User: The target is a CarD-like/TRCF RNAP-interacting domain-containing protein from Blautia: MFEKGACIVYGNTGVCRVEEIGPLSNIRGSHPGKIYYKLSPIRTGGTIYIPVDSDMFMRPVMTREEADALIWRMPKICERVCSSRDQRVLNEHYKASLRTHSCEELVRLIKSVYVKNRRLIKNGKKAGKTDLEYRKKAEMLLYEELGVALGIPFEEVKEYIVEQVKKMQKEL
The starting minibinder is: SDYPEPGDKVFILNVEVKGGDNIYDLTFEIIKRVDNTATVAVRDKDGELLMLFEIPDFDLVKESVDNTILDYESQ

Predicted structure:
């Protein structure tokens, strides 16, 4: 059970802060003994009230130590490119990655789209719209969580990662 | 056209909505409106409240919400 003030990953909405924990009064379909998290998404605005025992995916934002470890592993994460021309197959490939709620899989998705797009451009083709939309979603989820874990503004996370990876490779 | 399958999760205005046992049985109701913020209740077929969410700046999105095609994502 999360505490007030905690940052959590809520499904594929992203990082939310637990603002309050308690019952809802005078709402049809809610009972006095039912307890909700009041969640505030940190980037998209709005408010969500969800039962504390809901089946929705919820986990704590990773620790700083876990974020550092992920960044260390990033060069070793292998892409998994999907080249299907069938949009249903392509969408399912990306949706499966997002359903893991794993930042390693978000990195894999981002790297996979990068590799695919480089190959398309070298062959005189354009980057696929579906690929770019899923990369954007994965980047938002990844950088949002890493930013919270590392204490870095969302907009600075990508360049921080690049700098950290360069430092590691220089030391090798 | 593609329809959501039972158990699918869908998005409304970037908020992920639980699909429950069968997404076709979910109801979405605007239960409250204070200034420009609307509160939406999501209930299952038995009327049990699954979640609430608040839509800020409702007047800016009202026409798109009235006939919104749900964005959804497989679980």
């Amino acid at each position: 059970m999360f505490e007030k003030g905690a940052c959590i990953v809520y499904g594929n909405t992203g990082v939310c802060r637990v603002e309050e924990i308690g019952p809802l009064s005078n709402i049809r379909g809610s009972h006095p003994g039912k307890i909700y998290y009041k969640l505030s998404p940190i980037r998209t605005g709005g408010t969500i009230y969800i039962p504390v025992d809901s089946d929705m995916f919820m986990r704590p934002v990773m620790t700083r130590e876990e974020a550092d470890a992920l960044i260390w592993r990033m060069p070793k994460i292998c892409e998994r490119v999907c080249s299907s021309r069938d949009q249903r197959v392509l969408n399912e490939h990306y949706k499966a990655s997002l359903r893991t709620h794993s930042c390693e899989e978000l990195v894999r998705l981002i790297k996979s789209v990068y590799v695919k797009n480089r190959r398309l451009i070298k062959n005189g083709k354009k980057a696929g719209k579906t690929d770019l939309e899923y990369r954007k979603k994965a980047e938002m989820l990844l950088y949002e969580e890493l930013g919270v874990a590392l204490g870095i503004p969302f907009e600075e996370v990508k360049e921080y990662i690049v700098e950290q990876v360069k430092k590691m490779q220089k030391e090798l | 056209s593609d329809y959501p399958e039972p158990g699918d999760k869908v998005f409304i205005l970037n908020v992920e909505v639980k699909g429950g046992d069968n997404i076709y049985d979910l109801t979405f109701e605007i239960i409250k409106r204070v200034d420009n913020t609307a509160t939406v209740a999501v209930r299952d077929k038995d009327g049990e409240l699954l979640m609430l969410f608040e839509i800020p700046d409702f007047d800016l999105v009202k026409e798109s919400v009235d006939n919104t095609i749900l964005d959804y994502e497989s679980q």
Where do they meet?

Reply: Binder strand residues L52 and E54 pair with the target strand at Y49 and T47, while binder L49 rests against the target's I27–S30 loop. All structures and binding effects here are computed predictions, not experimental findings.

User: What do the binder substitutions L49V and F53T do?

Reply: Predicted binding is much weaker, with no reliable pose. In its loop, L49 originally contacts target I27, G29, S30 and Y36; strand residue F53 contacts target I48. Smaller, branched replacements may cover these surfaces poorly.

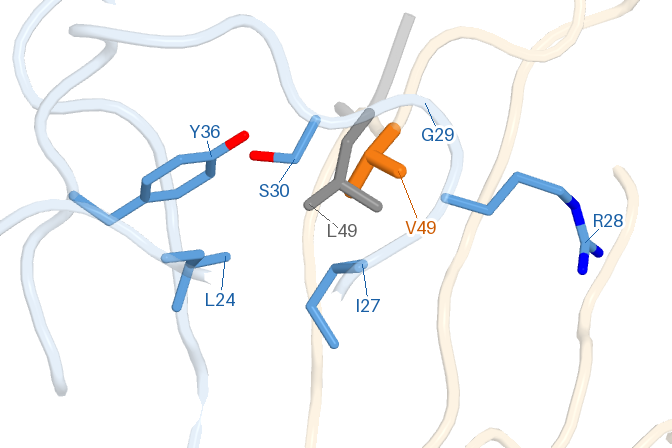
L49V beside target I27, G29 and Y36, with the old side chain gray, the new orange and target residues blue. The close-ups each come from a single predicted structure, whose polar contacts are dashed; the text goes by what most predictions agree on, which may be fewer bonds.

User: And S1N, R43Y and L52F?

Reply: They are predicted to boost binding greatly, making this mutant the current lead. F52 keeps the strand pairing and adds target I27 to its contacts with L24 and Y49. Y43, on another strand, still hydrogen-bonds to target R28's backbone, without placing two positive charges together. Either could help; N1 makes no lasting contact. The pose also shifts, bringing binder D71 against target G11 and N12.

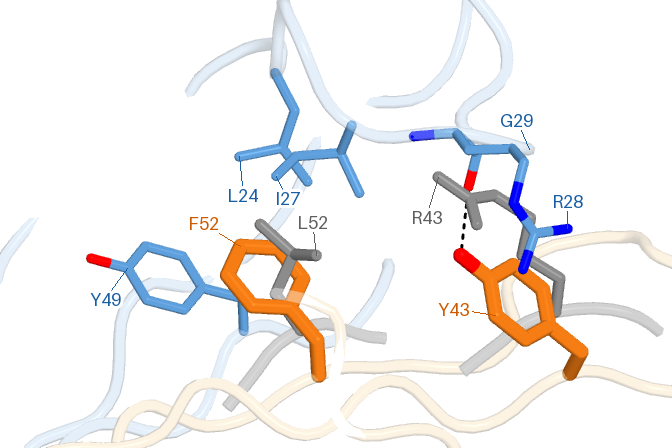
L52F and R43Y near target L24, I27, R28 and Y49.

User: What about L49F, F52T and Q75L?

Reply: The predicted effect is strongly negative, and the placement becomes uncertain. Threonine may cover too little of target L24, I27 and Y49, while phenylalanine may crowd the target loop. Terminal Q75's contact with target M56 could also matter.

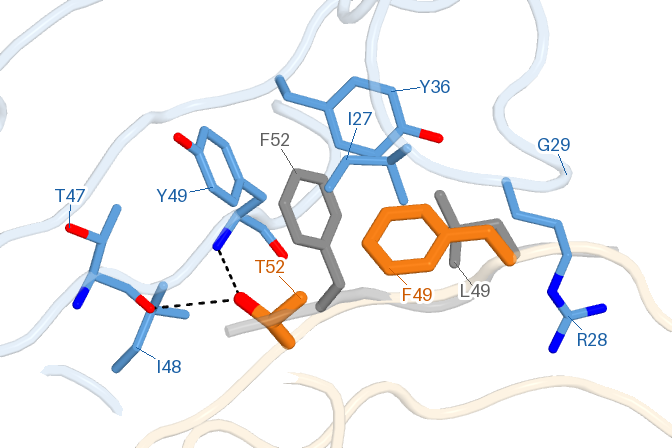
L49F and F52T near target I27, G29 and Y49.

User: How do Y72K and S74K fare?

Reply: They are predicted to destabilize the complex severely, leaving no dependable pose. In the current lead's helix, Y72 touches target M56, and S74 hydrogen-bonds to target N12 and touches R99. Lysines plausibly suit neither the hydrophobic methionine nor the positive arginine.

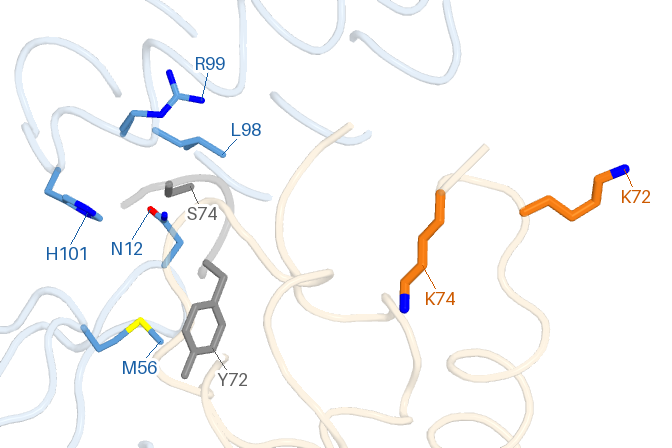
Y72K and S74K overlaid on the earlier pose, near target N12, M56 and R99.

User: What happens with L50I, F52L and D71W?

Reply: The combination is predicted to be neutral, so the current lead stays. Strand position 50 only grazes the target either way. L52 keeps the pairing but loses target L24. In the helix, W71 trades hydrogen bonds to target N12 and T13 for packing against D55, keeping M56. Gains and losses may cancel.

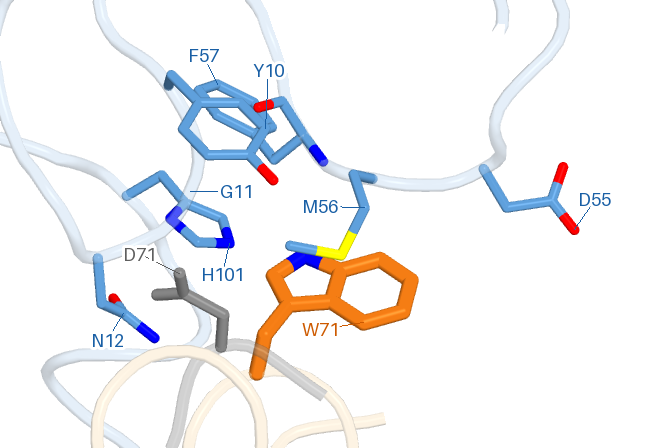
D71W near target N12, D55 and M56.

User: And L49N with Y72K?

Reply: Predicted binding is far weaker. N49 loses the backbone hydrogen bond to target G29 and only brushes the loop, while K72 leaves target M56. The pose shifts, and binder Y43 loses target R28. Both polar replacements appear to sacrifice useful packing.

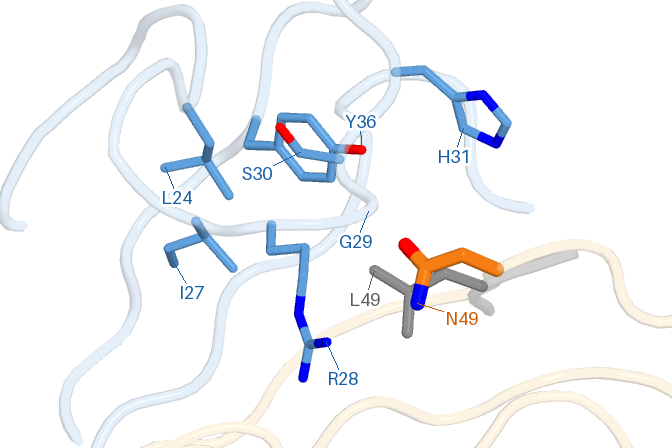
L49N near target I27, G29 and H31.

User: What about G47Y and L49K?

Reply: This pair is predicted to be highly deleterious, and no convincing pose emerges. Binder loop residue G47 lies near target G29, where tyrosine may be too bulky. Lysine replaces leucine's hydrophobic tip with a charge.

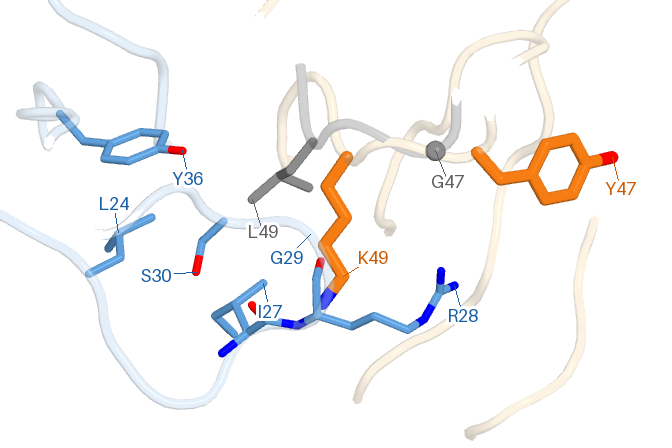
G47Y and L49K overlaid on the earlier pose, near target I27, G29 and S30.

User: How about G47R and E54P?

Reply: They are predicted to diminish binding. R47 brings positive charge near target R28. Proline lacks an amide hydrogen, and P54 loses the backbone bond to target T47, along with the hydrogen bond to Y49. Binder F53 and P56 also lose contacts, suggesting that the strand's end loosens.

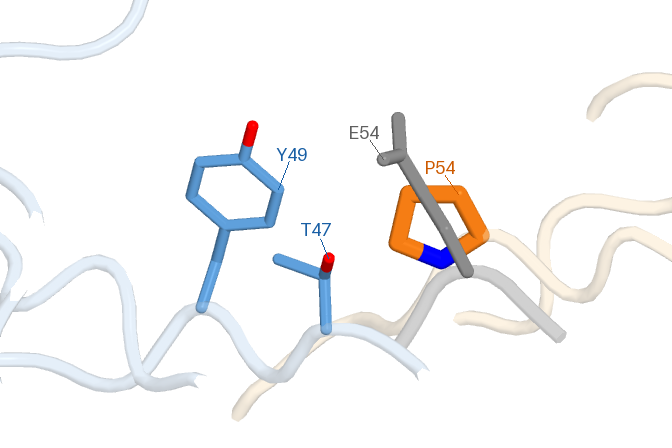
E54P beside target T47 and Y49.

User: What do E29D, E73D and S74A do?

Reply: Predicted binding is much weaker, without a trustworthy pose. Strand residue E29 and helix residue E73 form salt bridges with target R28 and K95, respectively, which shorter aspartates may struggle to reach. Alanine also removes the hydroxyl near target N12. Their separate effects are unresolved.

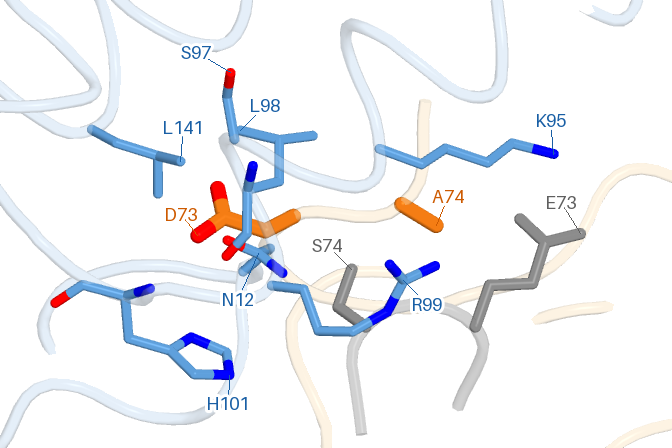
E73D and S74A overlaid on the earlier pose, near target N12, K95 and R99.

User: And L50V with E54K?

Reply: Predicted binding is essentially unchanged, and neither is kept. V50 remains peripheral. K54 loses the hydrogen bond to target Y49 but preserves the backbone bond to T47, suggesting that backbone matters more than charge here. Binder E63 and E73 gain salt bridges with target R43 and R99, which may compensate.

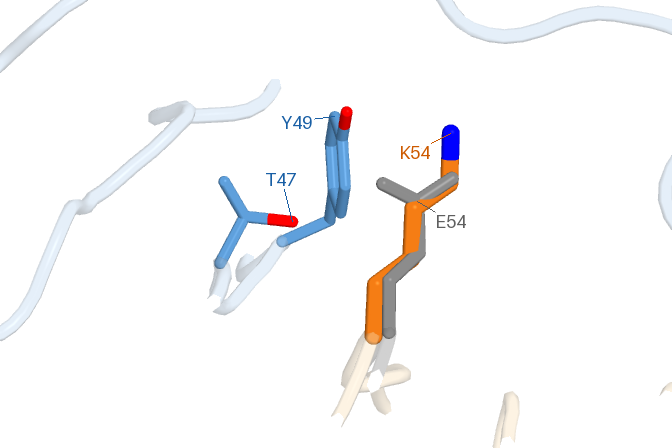
E54K beside target T47 and Y49.

User: What about L49F with N67S?

Reply: The predicted effect is sharply negative, with no reliable binding arrangement. Helix residue N67 only skims target K137, so a poor fit of F49 against the target loop is the likelier cause, though unproven.

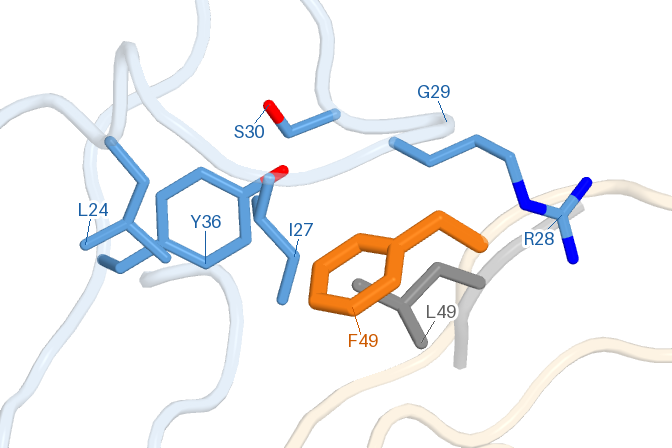
L49F near target I27, G29 and S30.

User: How do Y43E and F53Q fare?

Reply: They are predicted to be beneficial, and this mutant becomes the current lead. Q53 still contacts target I48, so a ring seems unnecessary there. E43 lacks tyrosine's steady contact with target R28, but binder D2 now engages I27 and R28. Negative charge near that arginine may help, though the contacts do not clearly explain the gain.

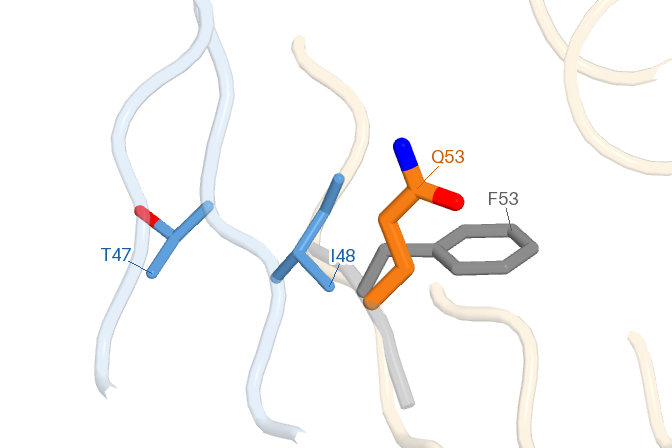
F53Q beside target T47 and I48.

User: And E29F with T68V?

Reply: Predicted binding is stronger, so both join the current lead. F29 replaces a salt bridge to target R28 with packing, and aromatic rings often suit arginine's flat, charged end. Helix residue V68 has no persistent target contact, though it could act indirectly. Binder L49 also regains target I27, and L60 meets target T44.

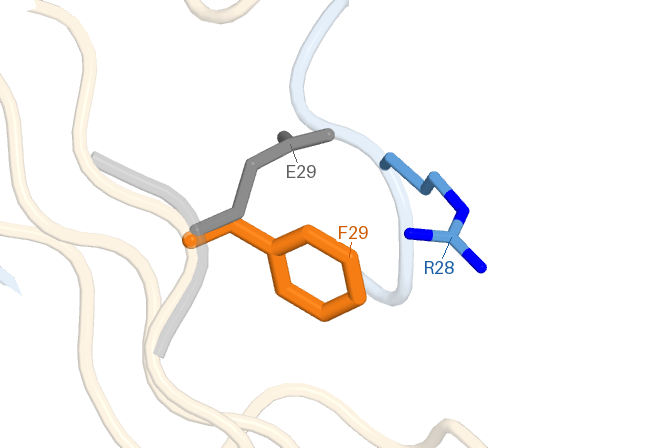
E29F beside target R28.

User: What happens with E48I, L49N and L60Q?

Reply: This mutant is predicted to destabilize the complex. N49 keeps the backbone bond to target G29 and adds hydrogen bonds to K34 and Y36, but loses I27 and S30. In the helix, Q60 largely lets go of target T44, while loop position 48 stays marginal. The new polar bonds apparently fail to repay the lost packing.

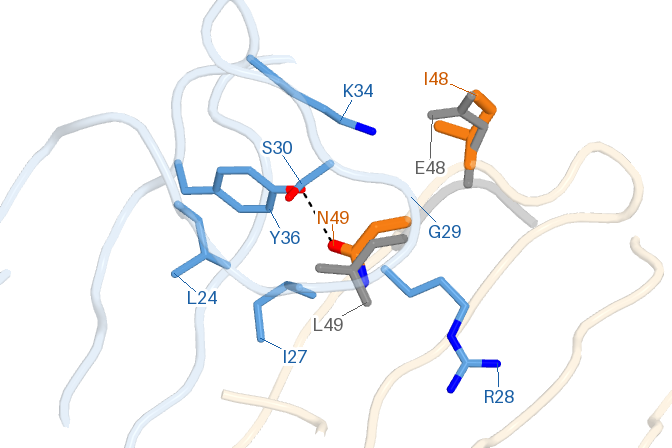
L49N and E48I near target I27, G29, K34 and Y36.

User: And E48S, F52E and Q53F?

Reply: They are predicted to diminish binding substantially. E52 retains the pairing and contacts with target I27 and Y49, but puts a charge against hydrophobic surface, a plausible cost. F53 touches target I48 as glutamine does, and S48 loses only a faint contact with target G29.

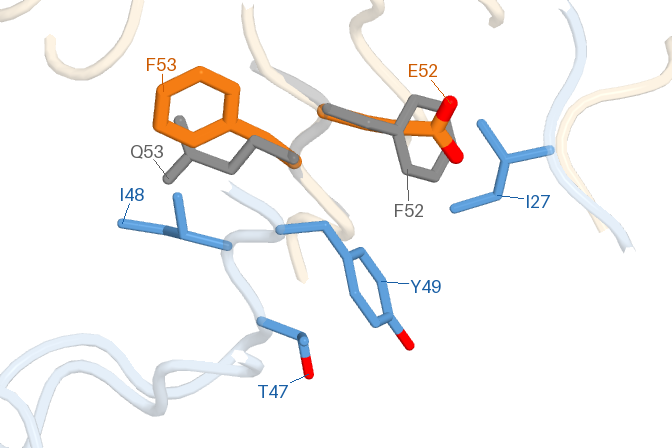
F52E and Q53F near target I27, I48 and Y49.

User: Which design is best overall, and what does this target want?

Reply: The best carries S1N, E29F, R43E, L52F, F53Q and T68V, with predicted binding far stronger than at the start: NDYPEPGDKVFILNVEVKGGDNIYDLTFFIIKRVDNTATVAVEDKDGELLMFQEIPDFDLVKESVDNVILDYESQ

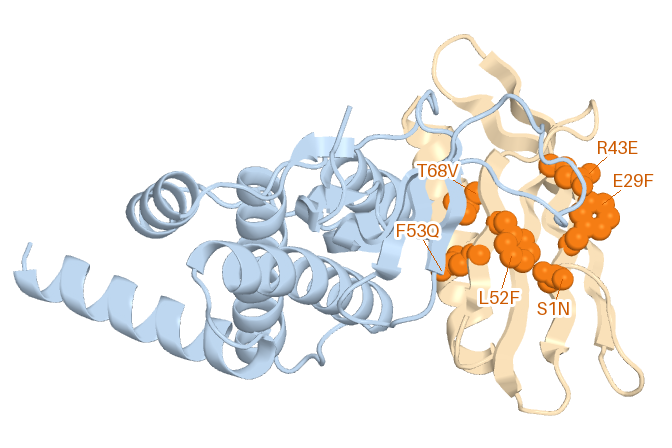
The final complex, with the target pale blue, the binder pale orange and side chains differing from the start as orange spheres.

The predictions favor strand pairing from binder positions 52 and 54 to target Y49 and T47. Position 52 suits phenylalanine or leucine; 54 accepts glutamate or lysine, and 53 accepts glutamine. Leucine is favored at 49, against target I27, G29 and S30: every mutant replacing it has weaker predicted binding, although each carries other substitutions.

Around target R28, the predictions favor aromatic and acidic partners: binder F29, D2 and E43, which forms a salt bridge with it in the final model. The binder helix adds L60 against target T44, E63 pairing with target R43 and K137, L70 against target L98, D71 bonding to target N12, and Y72 against target M56.

The predictions argue against polar residues at binder position 52, proline at 54, bulky residues at 47, lysines at 72 and 74, and added positive charge near target R28, with each preference inferred from combined substitutions.